The target is an MPN domain-containing protein from Morganellaceae.

Target sequence: MKQQIHEVREYLSQQLYRTEQLSSPKDTEDFLAVHLGDKEQEVFAVIFLNGQNQVIQYAEMFNGTINYTSIFPREIAKLGLKLNAANIICAHNHPSGTPTPSESDIAATRTLKETMKLLDITLLDHIIVAGGKTVSLAERGLV

Starting antibody Fv, with each chain numbered sequentially: VH: EVQLVESGGGLVQPGGSLRLSCAASGYTFIFYSIHWVRQAPGKGLEWIGGIDPFNGGTIFSPKFKGRFTISADTSKNTAYLQMNSLRAEDTAVYYCARFDRKTKGDYWGQGTLVTVSS VL: DIQMTQSPSSLSASVGDRVTITCRASSSNRYAFYHWYQQKPGKAPKLLIYSATNLQSGVPSRFSGSRSGTDFTLTISSLQPEDFATYYCQQSFSNITFGQGTKVEIK

Predicted structure:
Amino acid sequence: MKQQIHEVREYLSQQLYRTEQLSSPKDTEDFLAVHLGDKEQEVFAVIFLNGQNQVIQYAEMFNGTINYTSIFPREIAKLGLKLNAANIICAHNHPSGTPTPSESDIAATRTLKETMKLLDITLLDHIIVAGGKTVSLAERGLV
Amino acid sequence: EVQLVESGGGLVQPGGSLRLSCAASGYTFIFYSIHWVRQAPGKGLEWIGGIDPFNGGTIFSPKFKGRFTISADTSKNTAYLQMNSLRAEDTAVYYCARFDRKTKGDYWGQGTLVTVSS
Amino acid sequence: DIQMTQSPSSLSASVGDRVTITCRASSSNRYAFYHWYQQKPGKAPKLLIYSATNLQSGVPSRFSGSRSGTDFTLTISSLQPEDFATYYCQQSFSNITFGQGTKVEIK
């Protein structure tokens, strides 16, 4: 039984690794739309990437109204360092259905980027998911 | 001083197998990935794949997935390229390179020649 | 996978000439990194430019890189005899792709 469970876990880990590889911004946006698109509350999530830009972990880290005071760079940093992440992509949803970045979103992104940079972790993007659409702050020059 | 030294190249018959080694020194092994890049005579650079020694995660060019595997032994600061079902077109110089967090190859070995010939 | 198309495939130039090599990515990837390498005969590649525009430490200032969208340019402002080599661009986010190379010959 333990050996069969271990073999199944190894197989699932390999399949997850293969199926969760994000090879493009489009793949990233689609992944996040699937995981955040139907959330009824605001959820802040982080994709942690290794130096080969393979997904180490997807984590939904904060719930409730997402703003500068509810996003905790320290907690993102703790997990990123534990995972030896090289890059992160963060995301949150707007249950309202409006994907437009708020001034609070922009300010939080700037703070997170600066915090991660001190730890040699690159914030590649902040993706907002709303109404089946995604908006990239990086594409808008806001990262 | 950062150094990467490939070994294990040589002559092998078609259909054969060969394991290359990449011995790394002068830096903390688990903080960088190791990638294999080959170059056929007179041809350009071709990426094979890489490994993150921190967690053992591997990535491959689709061309080589299934025939080649990559592993690392962190106790020896060594990465390996296992090549199976070799063909004449696999004849090349095989490099290992250290890639940093921006996927740039800042240190390379001098290469090891693999010749696949009848 | 994204392809990197380099041009020209080869060129001949005189010492002192300005040399421009271009590389085009087959599609946009805003998360990707782009690098340039120099390779001399019988030697391993050497990193010249990282992240499209940054000069690697120890590389002469006559080398520079620029980017416009999916078009990447390596420029050697005044070609020197030691610049005889083949130059490669590289694109990567997860998969890594090299251009096919540009051989620069000194007249």

Everything said here about structures and binding comes from computational prediction, not measurement.

Trial 1 is heavy-chain F54Y plus light-chain Y31L+N95D. Phe54 rests against target Leu83 and Asn84, and Asn95 grazes target Gln21. Tyr31 lies against target Pro25, Thr28, Ile89 and Leu124 and hydrogen-bonds to Asp125. This variant is predicted to bind far less avidly than the incumbent, our starting design. No reliable pose emerges; I suspect the loss of the well-connected tyrosine.

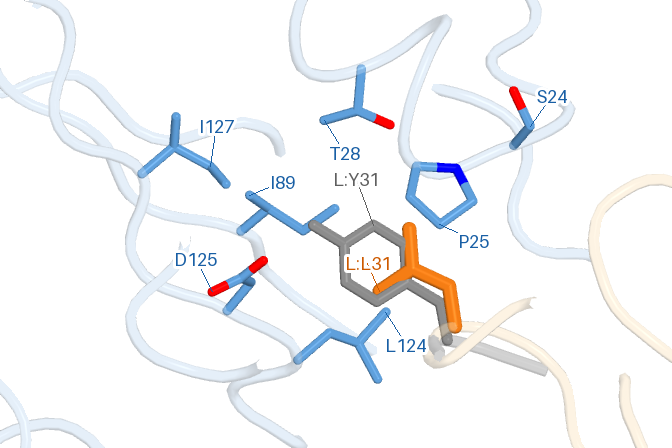
Light-chain Y31L, laid onto the earlier pose near target Pro25, Ile89 and Asp125, with the old side chain gray, the new orange and target residues blue. In every panel, a dashed line is a polar contact in that particular model; the discussion ignores those that don't recur across predictions.

Trial 2 pairs heavy-chain F54N, at the ring on target Leu83, with light-chain R30Y. Arg30 forms salt bridges with target Glu29 and Asp125. What this does, basically, is reduce predicted binding. Asn54 only brushes target Asn84. Tyr30 hydrogen-bonds to target Glu29, but a neutral ring probably suits this acidic patch less well.

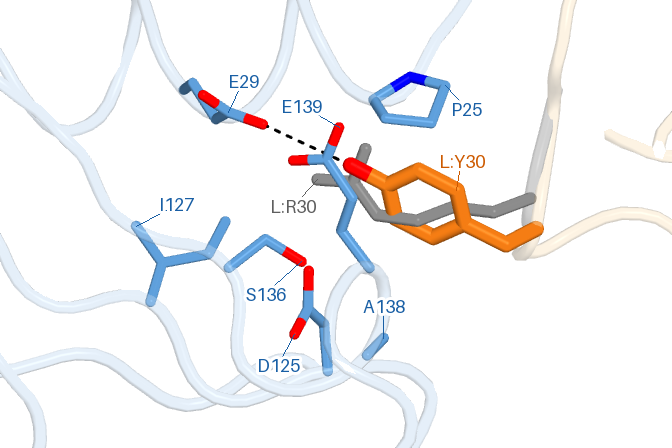
Light-chain R30Y near target Glu29, Asp125 and Glu139.

Trial 3 is heavy-chain I30T+F31H, where both old residues skim target Asn84. The prediction places it level with the incumbent, which stays. Thr30 remains marginal and His31 has no stable contact, so little seems at stake here.

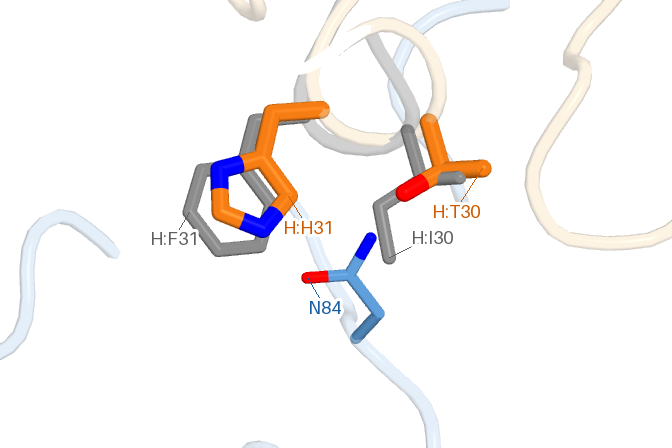
Heavy-chain I30T+F31H near target Asn84.

Trial 4 is heavy-chain F54V+I59T. Phe54 covers target Leu83 and Asn84; Ile59 leans on target Gln52 and Gln54. According to the structural model, binding decreases. Thr59 gains a hydrogen bond to target Gln52, but Val54 loses Leu83. Both side chains shrink, and lost packing may outweigh the new bond.

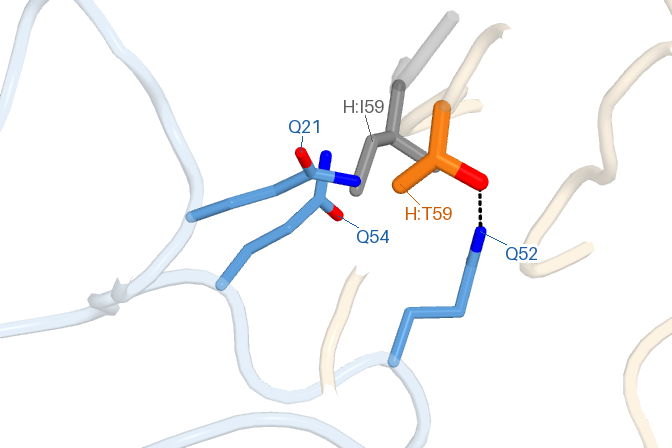
Heavy-chain I59T near target Gln21, Gln52 and Gln54.

Trial 5 combines heavy-chain I30T, beside target Asn84, with light-chain F93S+I96L. Phe93 sits on target Leu22, Ser23 and Asn53, while Ile96 has no lasting contact. The modelled complex is tighter, and this becomes the incumbent. Yet Ser93 gives up that packing, and neither Thr30 nor Leu96 adds any. The contacts don't explain the gain.

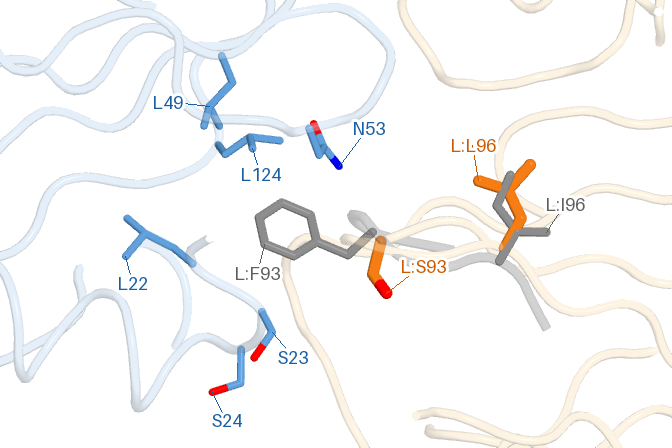
Light-chain F93S+I96L near target Leu22, Ser23 and Asn53.

Trial 6 is heavy-chain D106Y, at an aspartate with no steady partner on the target. This variant is predicted to bind more avidly, and we carry it forward. Tyr106 hydrogen-bonds to target Gln52, and the pose shifts, bringing heavy-chain Phe99 onto target Gly51 and Ala86. Adding a ring or removing a charge may let the loop settle better.

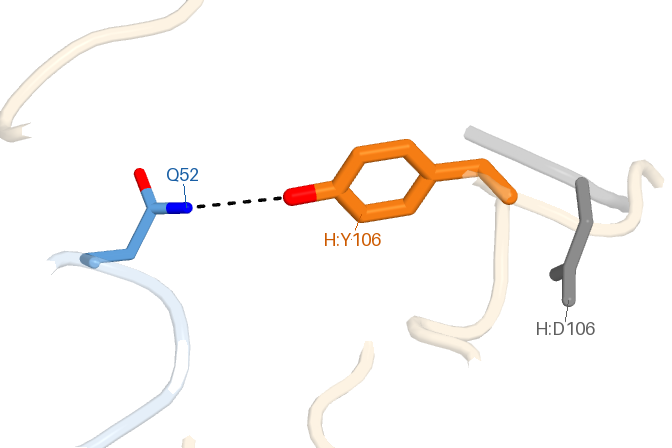
Heavy-chain D106Y near target Gln52.

Trial 7 is heavy-chain D52N plus light-chain R30Q+L96I. Asp52 and Leu96 lightly touch target Asn84 and Gln52 respectively; Arg30 holds its salt bridges. The predicted effect is to reduce binding. Asn52 stays peripheral and Ile96 loses contact. Gln30 still packs on target Pro25 but cannot form salt bridges, which again suggests that charge matters.

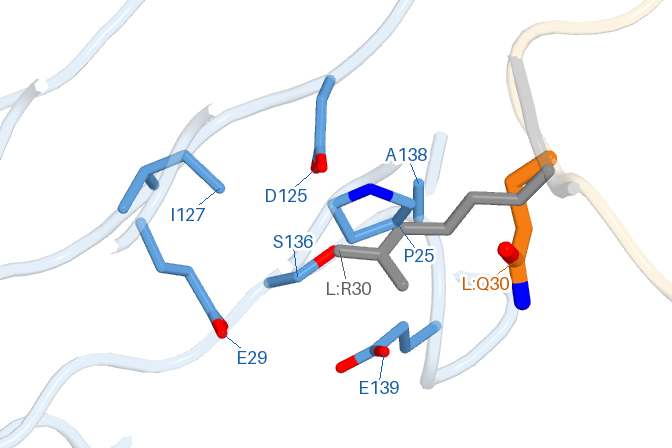
Light-chain R30Q near target Pro25, Glu29 and Asp125.

Trial 8 is light-chain F33D+N95Q. Phe33 lies on target Thr122 and Leu124, and Asn95 brushes target Gln52. The prediction puts it below the incumbent. Neither replacement keeps a steady contact. A short, charged aspartate is probably a poor substitute for a ring against leucine.

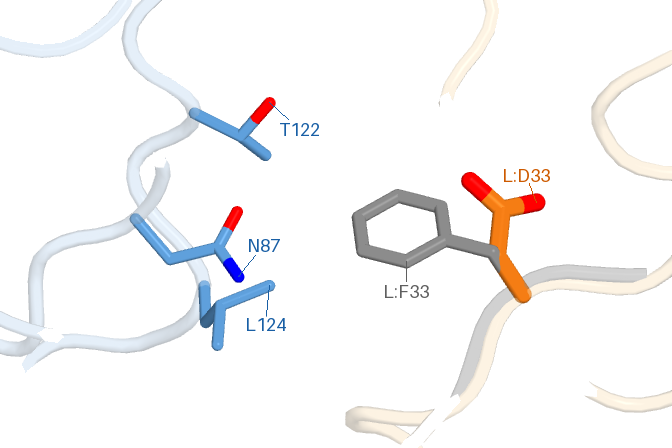
Light-chain F33D near target Thr122 and Leu124.

Trial 9 joins heavy-chain F31M with light-chain Y31S. Phe31 bonds to target Asn84 through its backbone, while Tyr31 fills the site around target Ile89, Leu124 and Asp125. In the model, binding falls sharply, with no dependable pose. Methionine could keep a backbone bond, but serine cannot fill a tyrosine's space, making it the likelier cause.

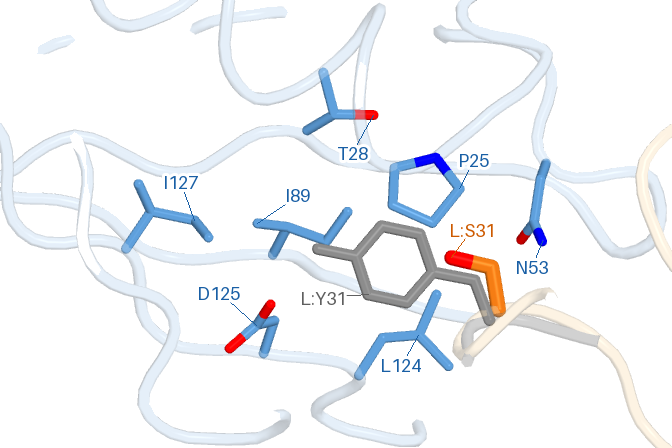
Light-chain Y31S, laid onto the earlier pose near target Ile89, Leu124 and Asp125.

Trial 10 is heavy-chain D52R plus light-chain R30L+F33Y. Asp52 skims target Asn84, Arg30 pairs with target Glu29 and Asp125, and Phe33 rests on target Thr122 and Leu124. The complex is expected to be far looser than the incumbent's, and no pose can be trusted. Lost salt bridges may contribute, but we cannot separate the changes.

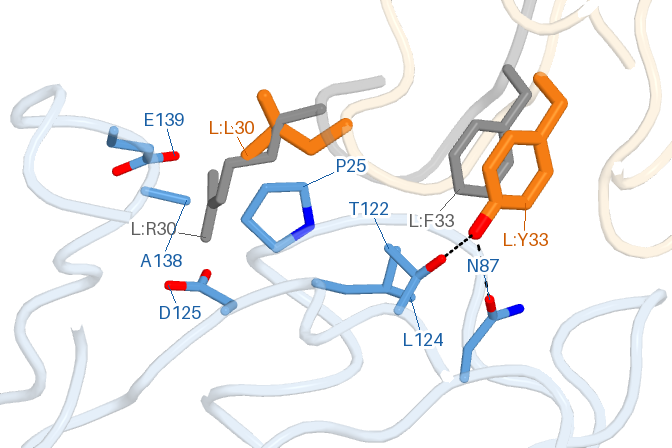
Light-chain R30L+F33Y near target Pro25, Leu124 and Asp125.

Trial 11 is heavy-chain Y106F, removing the hydroxyl that bonds to target Gln52. This variant is expected to bind about as well as the incumbent, so tyrosine stays. Phe106 makes no steady contact. The earlier gain therefore probably came from the ring or the removal of aspartate, rather than that hydrogen bond.

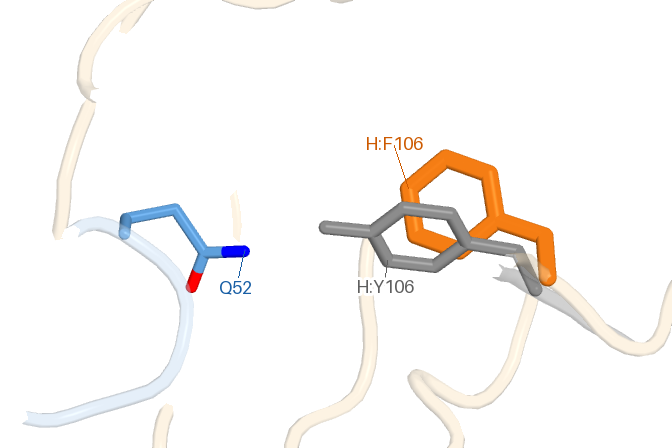
Heavy-chain Y106F near target Gln52.

Trial 12 is heavy-chain F31H+R101E plus light-chain S93F. Phe31's backbone bonds to target Asn84. Arg101 hydrogen-bonds to target Asn84 and Ala85 and lies against Asp120, while Ser93 grazes target Gly51, Gln52 and Asn53. Together, these changes reduce predicted binding. His31 keeps the backbone bond and Phe93 regains its packing. Glu101, however, loses arginine's hydrogen bonds and sits near target Asp120, where like charges presumably repel.

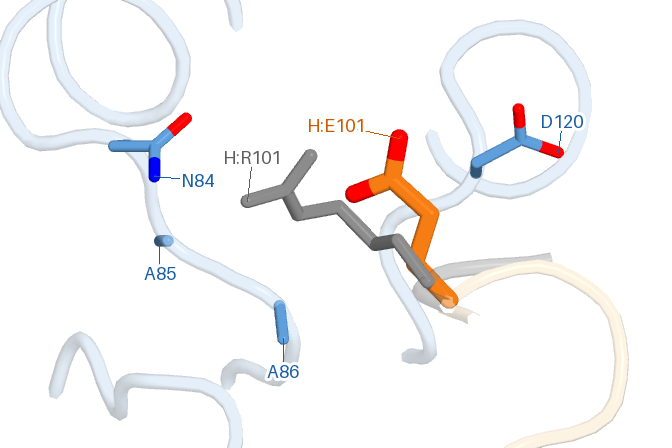
Heavy-chain R101E near target Asn84, Ala85 and Asp120.

Trial 13 takes heavy-chain F31H+R101E alone, at the same contacts with target Asn84, Ala85 and Asp120. The prediction places it far below the incumbent. His31 again keeps its bond, while Glu101 retains only target Ala86, so losing arginine is the likely cause. The comparison also suggests that light-chain Phe93 cushioned the previous loss.

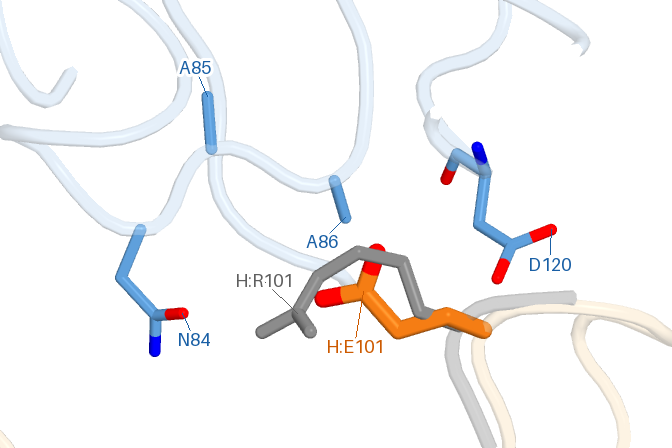
Heavy-chain R101E near target Ala86 and Asp120.

Trial 14 is light-chain F33L+S94H. Phe33 covers target Thr122 and Leu124; Ser94 lightly touches target Gln21, Ser23 and Gln52. According to the model, binding decreases. His94 settles against target Gln21, but Leu33 loses contact. Being hydrophobic may not suffice at position 33 without the ring's reach.

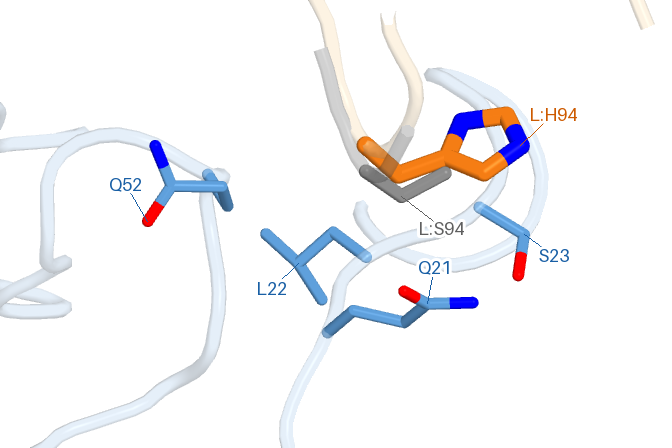
Light-chain S94H near target Gln21, Ser23 and Gln52.

Trial 15 is heavy-chain R101E plus light-chain R30N+Y31F. Arg101 bonds to target Asn84 and Ala85, while Arg30 and Tyr31 both engage target Asp125. The complex is predicted to be much looser, with no credible pose. All three lose polar groups that held the target, so we cannot tell what the tyrosine's hydroxyl alone is worth.

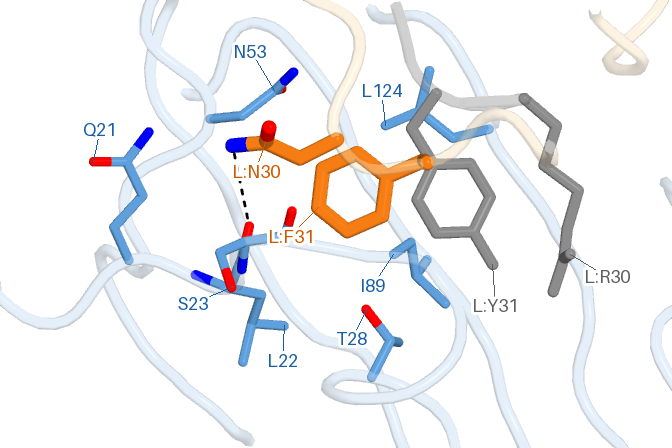
Light-chain R30N+Y31F near target Thr28, Ile89 and Leu124.

Trial 16 is light-chain S92Y+S93F, at two serines that just reach the target around Gly51 and Gln52. This variant is predicted to bind more avidly, and becomes the incumbent. Tyr92 lies on target Gly51 and hydrogen-bonds to its backbone and to Asn87. Phe93 covers target Leu22, Ser23 and Ser24. The rings plausibly fill space the serines left open, though neither change is tested alone.

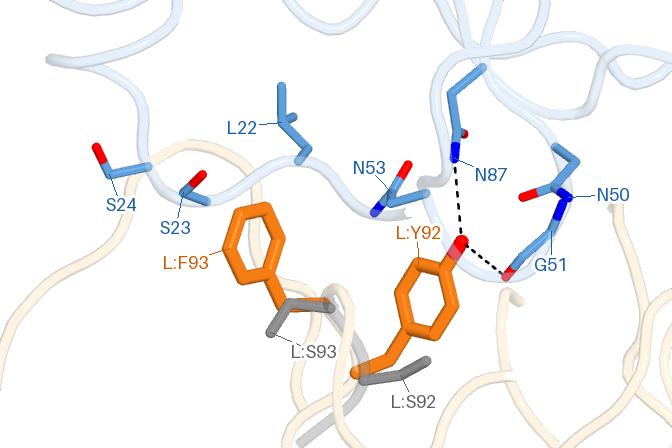
Light-chain S92Y+S93F near target Leu22, Ser23, Gly51 and Asn87.

Trial 17 is heavy-chain F31L+I51V plus light-chain N95F. The backbones of Phe31 and Ile51 bond to target Asn84 and Gln52 respectively, and Asn95 hydrogen-bonds to target Gln21. These changes leave predicted binding about where it was, and the incumbent stays. Leu31 keeps its bond, Val51 loses contact, and Phe95 packs against target Gln21. Small gains and losses may cancel.

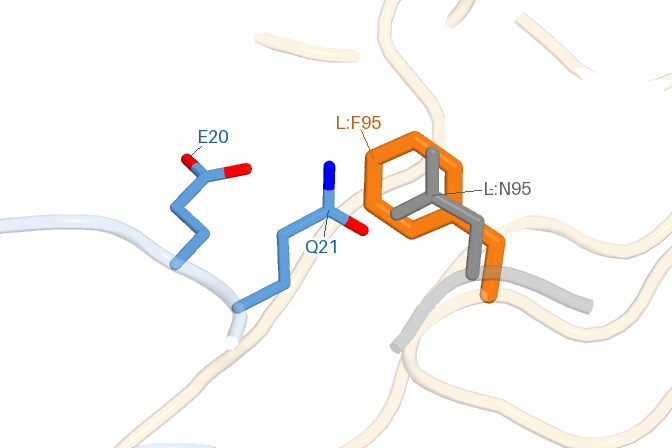
Light-chain N95F near target Glu20 and Gln21.

The best design overall comes from trial 16. It carries heavy-chain I30T+D106Y and light-chain S92Y+I96L, with Phe93 restored, and is predicted to bind far better than the start.

Final sequence: VH: EVQLVESGGGLVQPGGSLRLSCAASGYTFTFYSIHWVRQAPGKGLEWIGGIDPFNGGTIFSPKFKGRFTISADTSKNTAYLQMNSLRAEDTAVYYCARFDRKTKGYYWGQGTLVTVSS VL: DIQMTQSPSSLSASVGDRVTITCRASSSNRYAFYHWYQQKPGKAPKLLIYSATNLQSGVPSRFSGSRSGTDFTLTISSLQPEDFATYYCQQYFSNLTFGQGTKVEIK

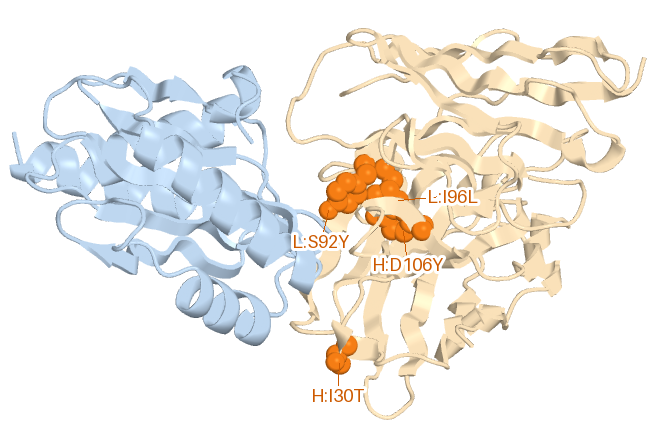
The final complex, with the target pale blue, the binder pale orange and side chains that differ from the start as orange spheres.

So what does this target want? On the light chain, the predictions favor Arg30 against target Glu29 and Asp125, Tyr31 between target Pro25, Ile89 and Leu124, and Phe33 on target Leu124. They also favor the aromatic pair Tyr92 and Phe93, reaching target Gly51 and Asn87, and Leu22 through Ser24.

On the heavy chain, they favor Arg101 beside target Asn84 and Asp120, Phe54 on target Leu83, and tyrosine or phenylalanine at 106. Heavy-chain positions 30 and 31, which bond through their backbones, appear tolerant.

Most of these preferences are inferred from combined changes. Still, the predictions advise against neutralizing or reversing either arginine, and against shrinking the rings at light-chain 31 and 33 or heavy-chain 54.